Designing a nanobody against a bacterial tetratricopeptide repeat protein

The target was a bacterial tetratricopeptide repeat protein, or possibly one domain of it: MISNIHNIYLRGERAYKNNKFGEAKKHLMSVVEHDTNHYASYLLLFEILNNSQSSQLQQVVKELKRINPAIVLEYKPVPKPKKISKEVNLVTISYIKLMLLQGKIIKAKRSLNTIINHGKTKKQILEAKKILKDLN

The starting nanobody, numbered sequentially along its chain rather than by an antibody scheme, was: QVQLQESGGGLVQAGGSLRLSCAASGTRVSLYTMGWYRQAPGKEREFVATIEADGDTDYADSVKGRFTISRDNAKNTVYLQMNSLKPEDTAVYYCAVLKYYDDIEIYWGQGTQVTVSS

Structure prediction before any mutation:
Amino acid sequence: MISNIHNIYLRGERAYKNNKFGEAKKHLMSVVEHDTNHYASYLLLFEILNNSQSSQLQQVVKELKRINPAIVLEYKPVPKPKKISKEVNLVTISYIKLMLLQGKIIKAKRSLNTIINHGKTKKQILEAKKILKDLN
Amino acid sequence: QVQLQESGGGLVQAGGSLRLSCAASGTRVSLYTMGWYRQAPGKEREFVATIEADGDTDYADSVKGRFTISRDNAKNTVYLQMNSLKPEDTAVYYCAVLKYYDDIEIYWGQGTQVTVSS
Repeated sequence: MISNIHNIYLRGERAYKNNKFGEAKKHLMSVVEHDTNHYASYLLLFEILNNSQSSQLQQVVKELKRINPAIVLEYKPVPKPKKISKEVNLVTISYIKLMLLQGKIIKAKRSLNTIINHGKTKKQILEAKKILKDLN
Repeated sequence: QVQLQESGGGLVQAGGSLRLSCAASGTRVSLYTMGWYRQAPGKEREFVATIEADGDTDYADSVKGRFTISRDNAKNTVYLQMNSLKPEDTAVYYCAVLKYYDDIEIYWGQGTQVTVSS
């Protein structure tokens, strides 16, 4: 378990160095979910979140200061992030078909990927995959 | 492995109140956006409320002013205080953790039934 955490950190660090910030964030968040004192992960998360206007930055700063009260952090003002939760709530196959009829192809593809990754039923996910395939 | 366990549902008269709880394991509620969603029979799951890592909240228009989402980080638990309940609030209520990366990953609880009688 602990050695596995270190390997997950290394994957996150590599992704960060390759500018794959979403992938890096996923690995680094997994580390701190399992090891609340993993200082190096919080440092990289700070760098990612500080540049990406994330609501998670405040909590990461809190953890860094808890572990190292003397830390000096340079950060930018963080504007309020986009509220994606409402978009997920409104995503349906019927809504996507309406978007396609209106010529909103980019928004439809984004909504299809949301269903594919987060849909509740196999039927919904399979239908979304079929529609996305037909669009490519 | 993320596990979310809802509790606090039940039968209540219109105008009454309920408090839902969502106990989390395998994740930290302080790090992510936590949400409540609901699904009535024959309808799609819909947004109710979210609380972001920084404490910012958002609500569906239909529940605004009546429902309050909150979080206890020490107990790793999220709450939904539901006041002035109406028959249209009858649904299975689901807790969710929303993990934002390149896209959204959502982890759902099992749900708790809320039934509001007239």

Every structure and every effect on binding described here was computed, not measured.

The first variant made two changes to the nanobody, Asp54Lys in CDR2 and Ile106Leu in CDR3, and its predicted affinity was far lower than that of the starting design. Asp54 had rested against the target's Ser55 and Gln58, while Ile106 had no steady partner. The variant could not be placed on the target with confidence, so there were no new contacts to inspect. A positive charge may have been unwelcome so near the target's Lys80, although the two changes could not be judged separately.

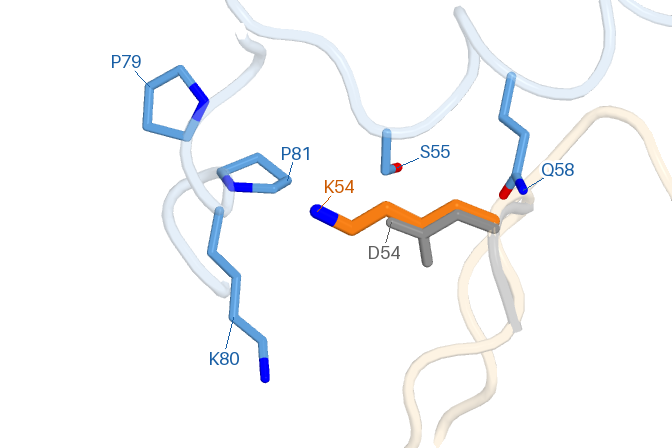
Asp54Lys laid onto the earlier pose near the target's Ser55, Gln58 and Lys80, with the old side chain in gray, the new one in orange and target residues in blue. These views use one predicted model apiece and draw its polar contacts as dashes; some don't hold up in repeat predictions, and the text doesn't count them.

Changing three CDR3 residues of the starting design, with Tyr101Trp, Asp102Gly and Ile104Tyr, left predicted binding about the same. The pose shifted, and the larger ring of Trp101 kept the tyrosine's contacts with the target's Lys25 and Lys26 while also reaching Met29. Gly102 lost the aspartate's faint touch on the target's Gly22 and Glu23, and Tyr104 only grazed Ser94, where the isoleucine had packed against Val88. Gains and losses may have canceled, and the starting design was kept.

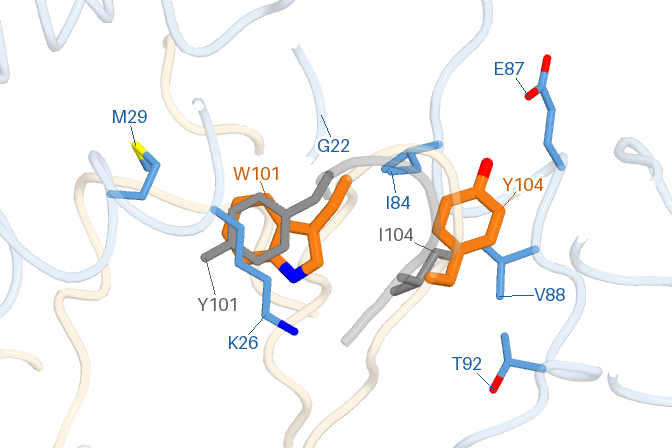
Tyr101Trp and Ile104Tyr, with the target's Lys26, Met29 and Val88 among the residues drawn.

Arg28Asp in CDR1, paired with Tyr100Phe in CDR3, was predicted to diminish binding severely, and no reliable pose emerged. Arg28 had formed a salt bridge with the target's Glu63, hydrogen-bonded to Tyr42 and the backbone of Val32, and lain against Glu33 and Thr36. A short, negative side chain between those glutamates was the likelier problem. Tyr100 had bonded to the target's Lys25 through its backbone, which phenylalanine could in principle also do.

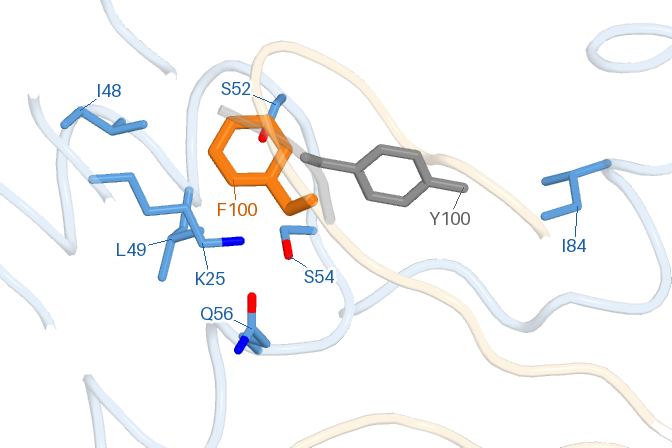
Tyr100Phe, with target residues including Lys25, Leu49 and Gln56.

The calculation strongly disfavored the combination of Gly26Arg in CDR1 and Thr50Asn in CDR2. Gly26 had only brushed the target's Glu33, and Thr50 had made no lasting contact, yet the variant had no dependable binding position. The contacts did not explain this result, and the starting design remained the best so far.

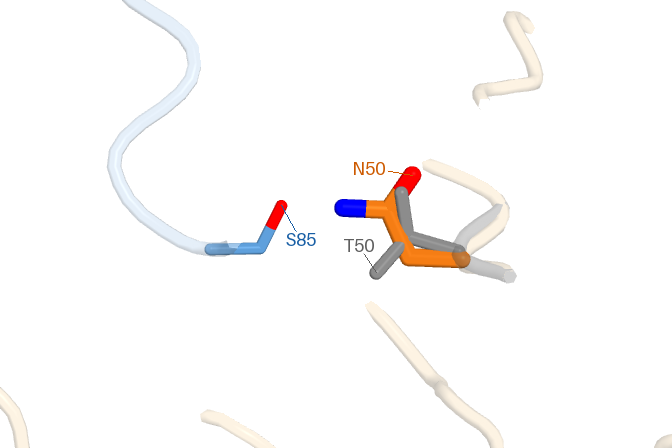
Thr50Asn laid onto the earlier pose, near the target's Ser85.

A variant carrying Gly26Asn in CDR1, with Glu52Asp and Asp58Ser in CDR2, was predicted to bind more tightly. Asn26 stayed at the fringe of the target's Glu33, and Asp52 lay against Ser55 as the glutamate had. The clearest difference was at position 58, where the aspartate had touched the target's Lys83 and formed a salt bridge with Lys86. The serine instead hydrogen-bonded to the backbone of the target's Gln102.

The pose shifted as well. The nanobody's Thr33 and framework Phe47 now packed against that same glutamine, and its framework Tyr37 hydrogen-bonded to the backbone of the target's Leu101. Giving up a salt bridge may have been worthwhile because the nanobody could settle against this helix, though no single change could be credited. All three were carried into the new best design so far.

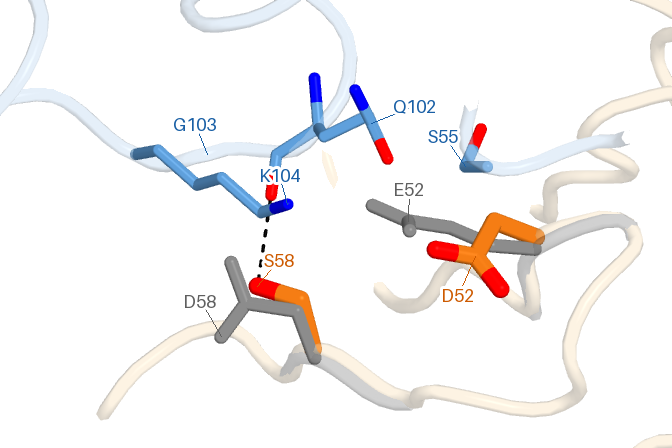
Glu52Asp and Asp58Ser, with the old binder laid onto the new pose beside the target's Ser55, Gln102, Gly103 and Lys104.

Adding Ser30Leu in CDR1 and Ile106Trp in CDR3 to that design was expected to hurt a great deal, and left the pose uncertain. Ser30 had been in marginal contact with the target's Gln59, and Ile106 by now packed against the target's Leu101. Both replacements were bulkier, so crowding was a plausible cause, especially where tryptophan replaced one side of a simple hydrophobic pairing.

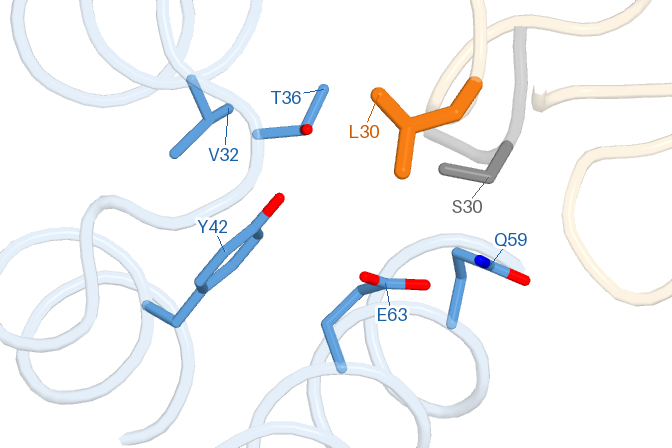
Ser30Leu, with the target's Tyr42, Gln59 and Glu63 among the residues drawn.

Predicted affinity also fell sharply with Tyr32Arg in CDR1 and Ala53Val in CDR2, which yielded no trustworthy complex. Tyr32 had done two jobs, packing against the target's Met29 and Glu33 and hydrogen-bonding to the glutamate. Arginine could match that acid in charge, but might have covered the methionine less well than an aromatic ring. Ala53 had sat against the target's Gln56, where a branched valine may not have fitted. Neither change was kept.

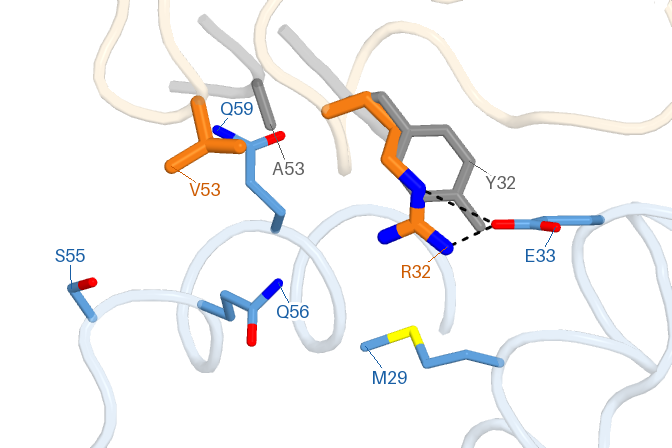
Tyr32Arg and Ala53Val, with target residues including Met29, Glu33 and Gln56.

Leu31Phe in CDR1, together with Asp52Glu in CDR2, was predicted to boost binding. Leu31 had packed only against the target's Met29, whereas the phenylalanine ring also reached Val32, Tyr42 and Gln59 and preserved the backbone hydrogen bond to Gln56. Asp52Glu restored the original residue, now in the shifted pose. Where aspartate had merely rested on the target's Ser55, the longer glutamate also hydrogen-bonded to it, packed against Gln102 and formed a salt bridge with Lys104. Both side chains appeared to benefit from extra reach, and their shares of the gain were unknown. This became the best design so far.

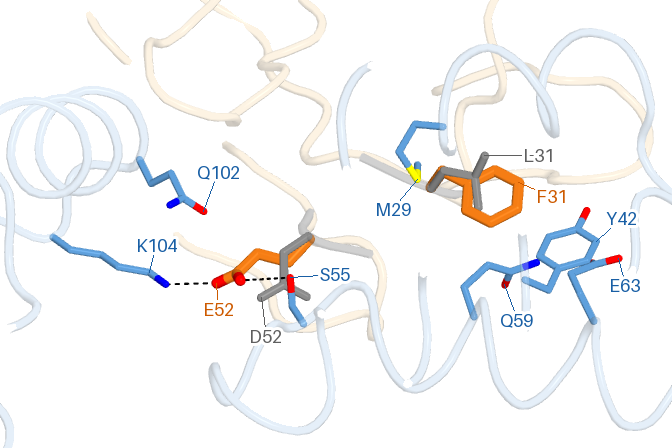
Leu31Phe and Asp52Glu, with the target's Met29, Tyr42, Ser55 and Lys104 among the residues drawn.

The next variant combined Thr33Lys in CDR1, Ala53Gly in CDR2 and Leu98Phe in CDR3, and was predicted to bind much more weakly. Thr33 had lain against the target's Gln102 and Ala53 against its Gln56, while the nanobody's Leu98 had packed with the target's own Leu98 and Leu101. Lysine and phenylalanine may have overfilled close-fitting sites, and glycine removed a contacting methyl group. With no convincing pose, these possibilities could not be told apart.

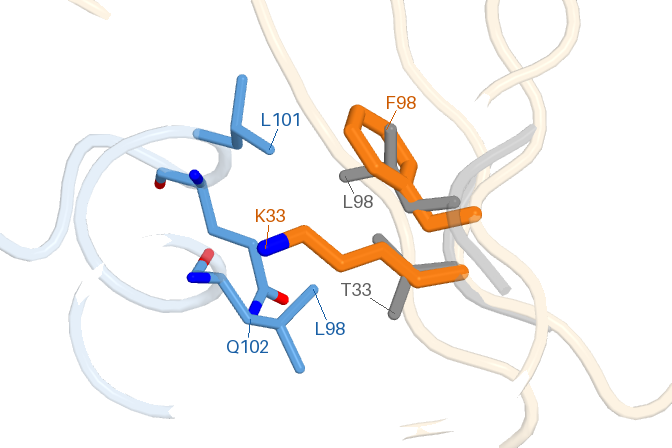
Leu98Phe and Thr33Lys laid onto the earlier pose, beside the target's Leu98, Leu101 and Gln102.

Asn26Gly, which on its own restored the original CDR1 residue, made no appreciable difference to predicted affinity. Both residues only skimmed the target's Glu33, although the nanobody's Arg28 stopped packing against that glutamate in the variant. This suggested that the asparagine had contributed little to the earlier gain. The best design so far stayed as it was, with Asn26.

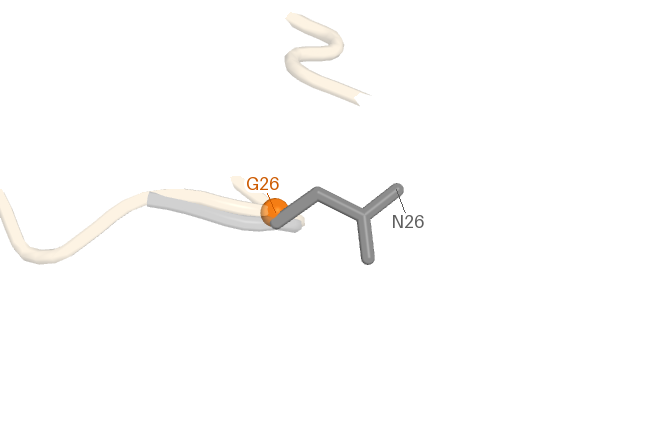
Asn26Gly, with no target residue close enough to be drawn.

Ser58Trp in CDR2 and Leu98Ser in CDR3 were together expected to hurt binding badly, and the modelled complex was unreliable. Ser58 by then made only light contact with the target's Gln102 and Lys104, but that did not guarantee room for a tryptophan. Meanwhile, a small, polar serine at position 98 probably could not replace leucine against the target's Leu98 and Leu101. Either change might have been responsible.

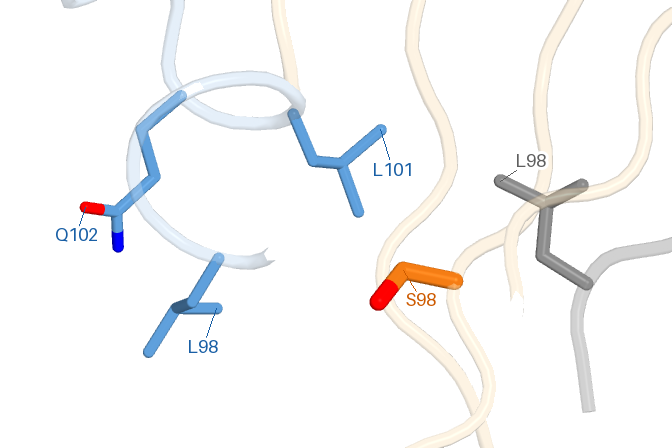
Leu98Ser, facing the target's Leu98, Leu101 and Gln102.

A variant with Phe31Leu in CDR1, plus Leu98Glu and Asp103Pro in CDR3, was heavily disfavored by the calculation. Leu31 kept its contact with the target's Met29 and its backbone bond to Gln56, but gave up Val32, Tyr42 and Gln59. Glu98 left the target's two leucines and lay against the target's Ile106 instead, and Pro103 lost the aspartate's slight contact with Ser94.

The pose moved, and although the nanobody's Arg28 regained a hydrogen bond to the backbone of the target's Val32, its Thr33, Phe47 and Thr50 all came away from Gln102. One reading was that a charge facing the leucines had loosened the hold on that helix, while the smaller residue at position 31 cost further packing. The variant was set aside.

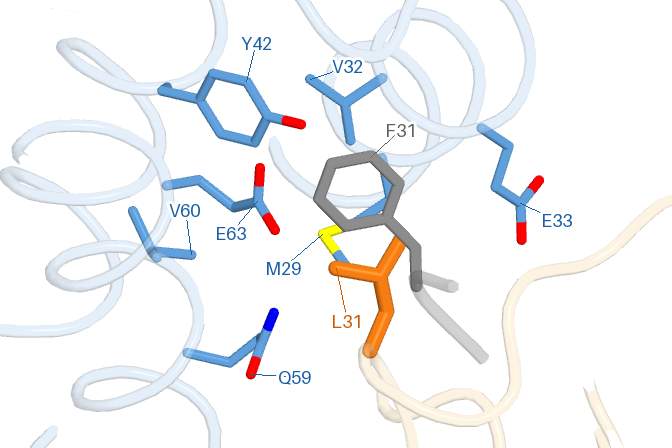
Phe31Leu, with target residues including Met29, Val32, Tyr42 and Gln59.

Asp54Ala in CDR2, made alongside Tyr101Pro and Ile104Tyr in CDR3, gave a much lower predicted affinity and no well-defined pose. Asp54 had packed against the target's Ser55 and Gln58, with a hydrogen bond between its backbone and that of the serine. Tyr101 had covered the target's Lys25, Lys26 and Met29, and Ile104 had nestled against Lys97, Leu98 and Leu101. Proline removed a broad ring and may have distorted the loop. Tyr104 had been tolerated in an earlier variant, but in a different pose, so it could not be assumed harmless here.

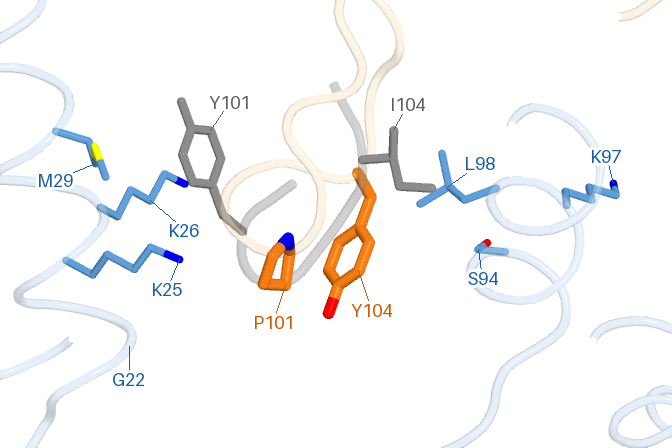
Ile104Tyr and Tyr101Pro, with the target's Lys25, Lys26, Met29, Lys97 and Leu98 among the residues drawn.

Trimming two side chains, with Thr33Ser in CDR1 and Tyr101Gly in CDR3, was predicted to diminish binding greatly, and the nanobody's placement was again in doubt. Serine lacked the methyl group of a threonine that had packed against the target's Gln102, and glycine left nothing to lie across Lys25, Lys26 and Met29. Position 101 had accepted tryptophan, while variants with proline or glycine fared poorly. That pattern was consistent with a need for an aromatic ring, although other changes were always present.

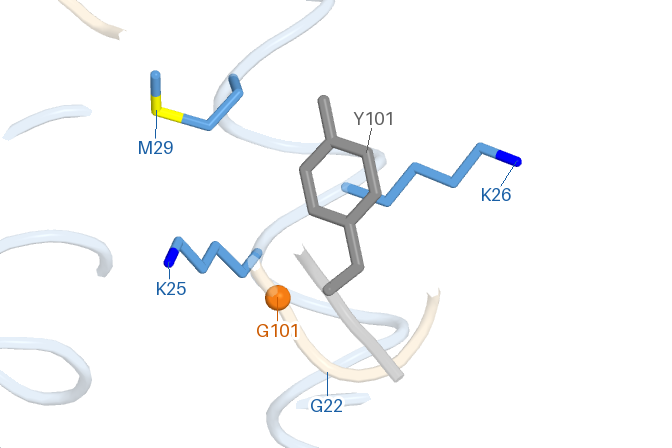
Tyr101Gly laid onto the earlier pose, beside the target's Gly22, Lys25, Lys26 and Met29.

The single CDR3 change Tyr100Glu was favored by the calculation. Tyr100 had hydrogen-bonded to the target's Thr92, packed against Ser94, Tyr95 and Leu98, and bonded through its backbone to Lys25. Glutamate lost the Thr92 bond but kept the rest, adding a salt bridge to Lys25 and a hydrogen bond to Ser94. Its carbon chain apparently supplied enough packing, while its charge suited the lysine.

Other nanobody residues adjusted too. Tyr101 took over from Asp102 in making a backbone hydrogen bond to the target's Ser94, Asp103 formed a salt bridge with Lys97, and Thr50 gained a hydrogen bond to Gln102. Because it was made alone, Tyr100Glu could be credited with the predicted improvement, and it was kept.

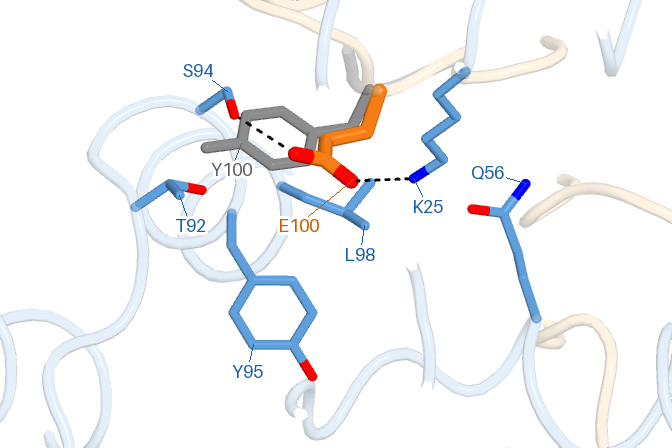
Tyr100Glu, with target residues including Lys25, Thr92, Ser94 and Tyr95.

That variant was the best design overall, with a confidently modelled interface and a predicted affinity far higher than at the start. It differed from the starting nanobody by Gly26Asn, Leu31Phe, Asp58Ser and Tyr100Glu, and its sequence was: QVQLQESGGGLVQAGGSLRLSCAASNTRVSFYTMGWYRQAPGKEREFVATIEADGDTSYADSVKGRFTISRDNAKNTVYLQMNSLKPEDTAVYYCAVLKEYDDIEIYWGQGTQVTVSS

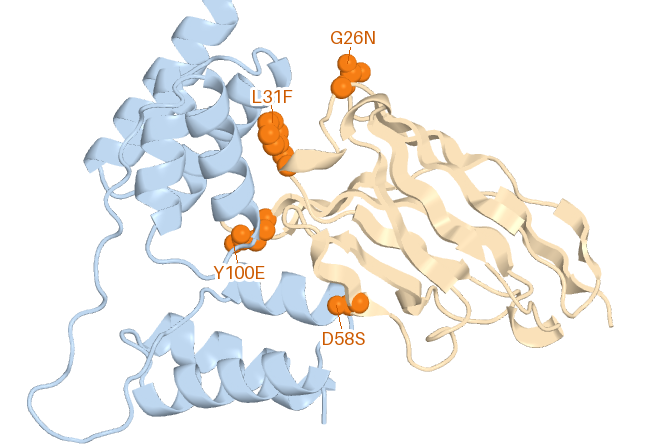
The whole final complex, with the target in pale blue, the nanobody in pale orange and the side chains that differ from the start as orange spheres.

Taken together, the predictions favored a binder with aromatic side chains around the target's Met29, supplied by Phe31, Tyr32 and Tyr101, and aliphatic ones against the target's Leu98 and Leu101, supplied by the nanobody's Leu98, Ile104 and Ile106. They favored a close fit around the target's Gln102 from Thr33, Phe47 and Thr50, with a small serine nearby at position 58 and Ala53 against the target's Gln56. Charges in the preferred model were complementary: the nanobody's Glu100 met Lys25, Glu105 met Lys26, Asp103 met Lys97, and Glu52 and Asp56 met Lys104, while its Lys99 and Arg28 faced the target's Glu33.

The calculations disfavored variants that reversed the charge at nanobody position 28 or 54, replaced Leu98, removed the ring at 32 or 101, or added bulk at 33, 53, 58 or 106. Those warnings all came from combined changes, so they were less certain for any one position. The most direct evidence was for a glutamate at position 100, within reach of the target's Lys25 and Ser94.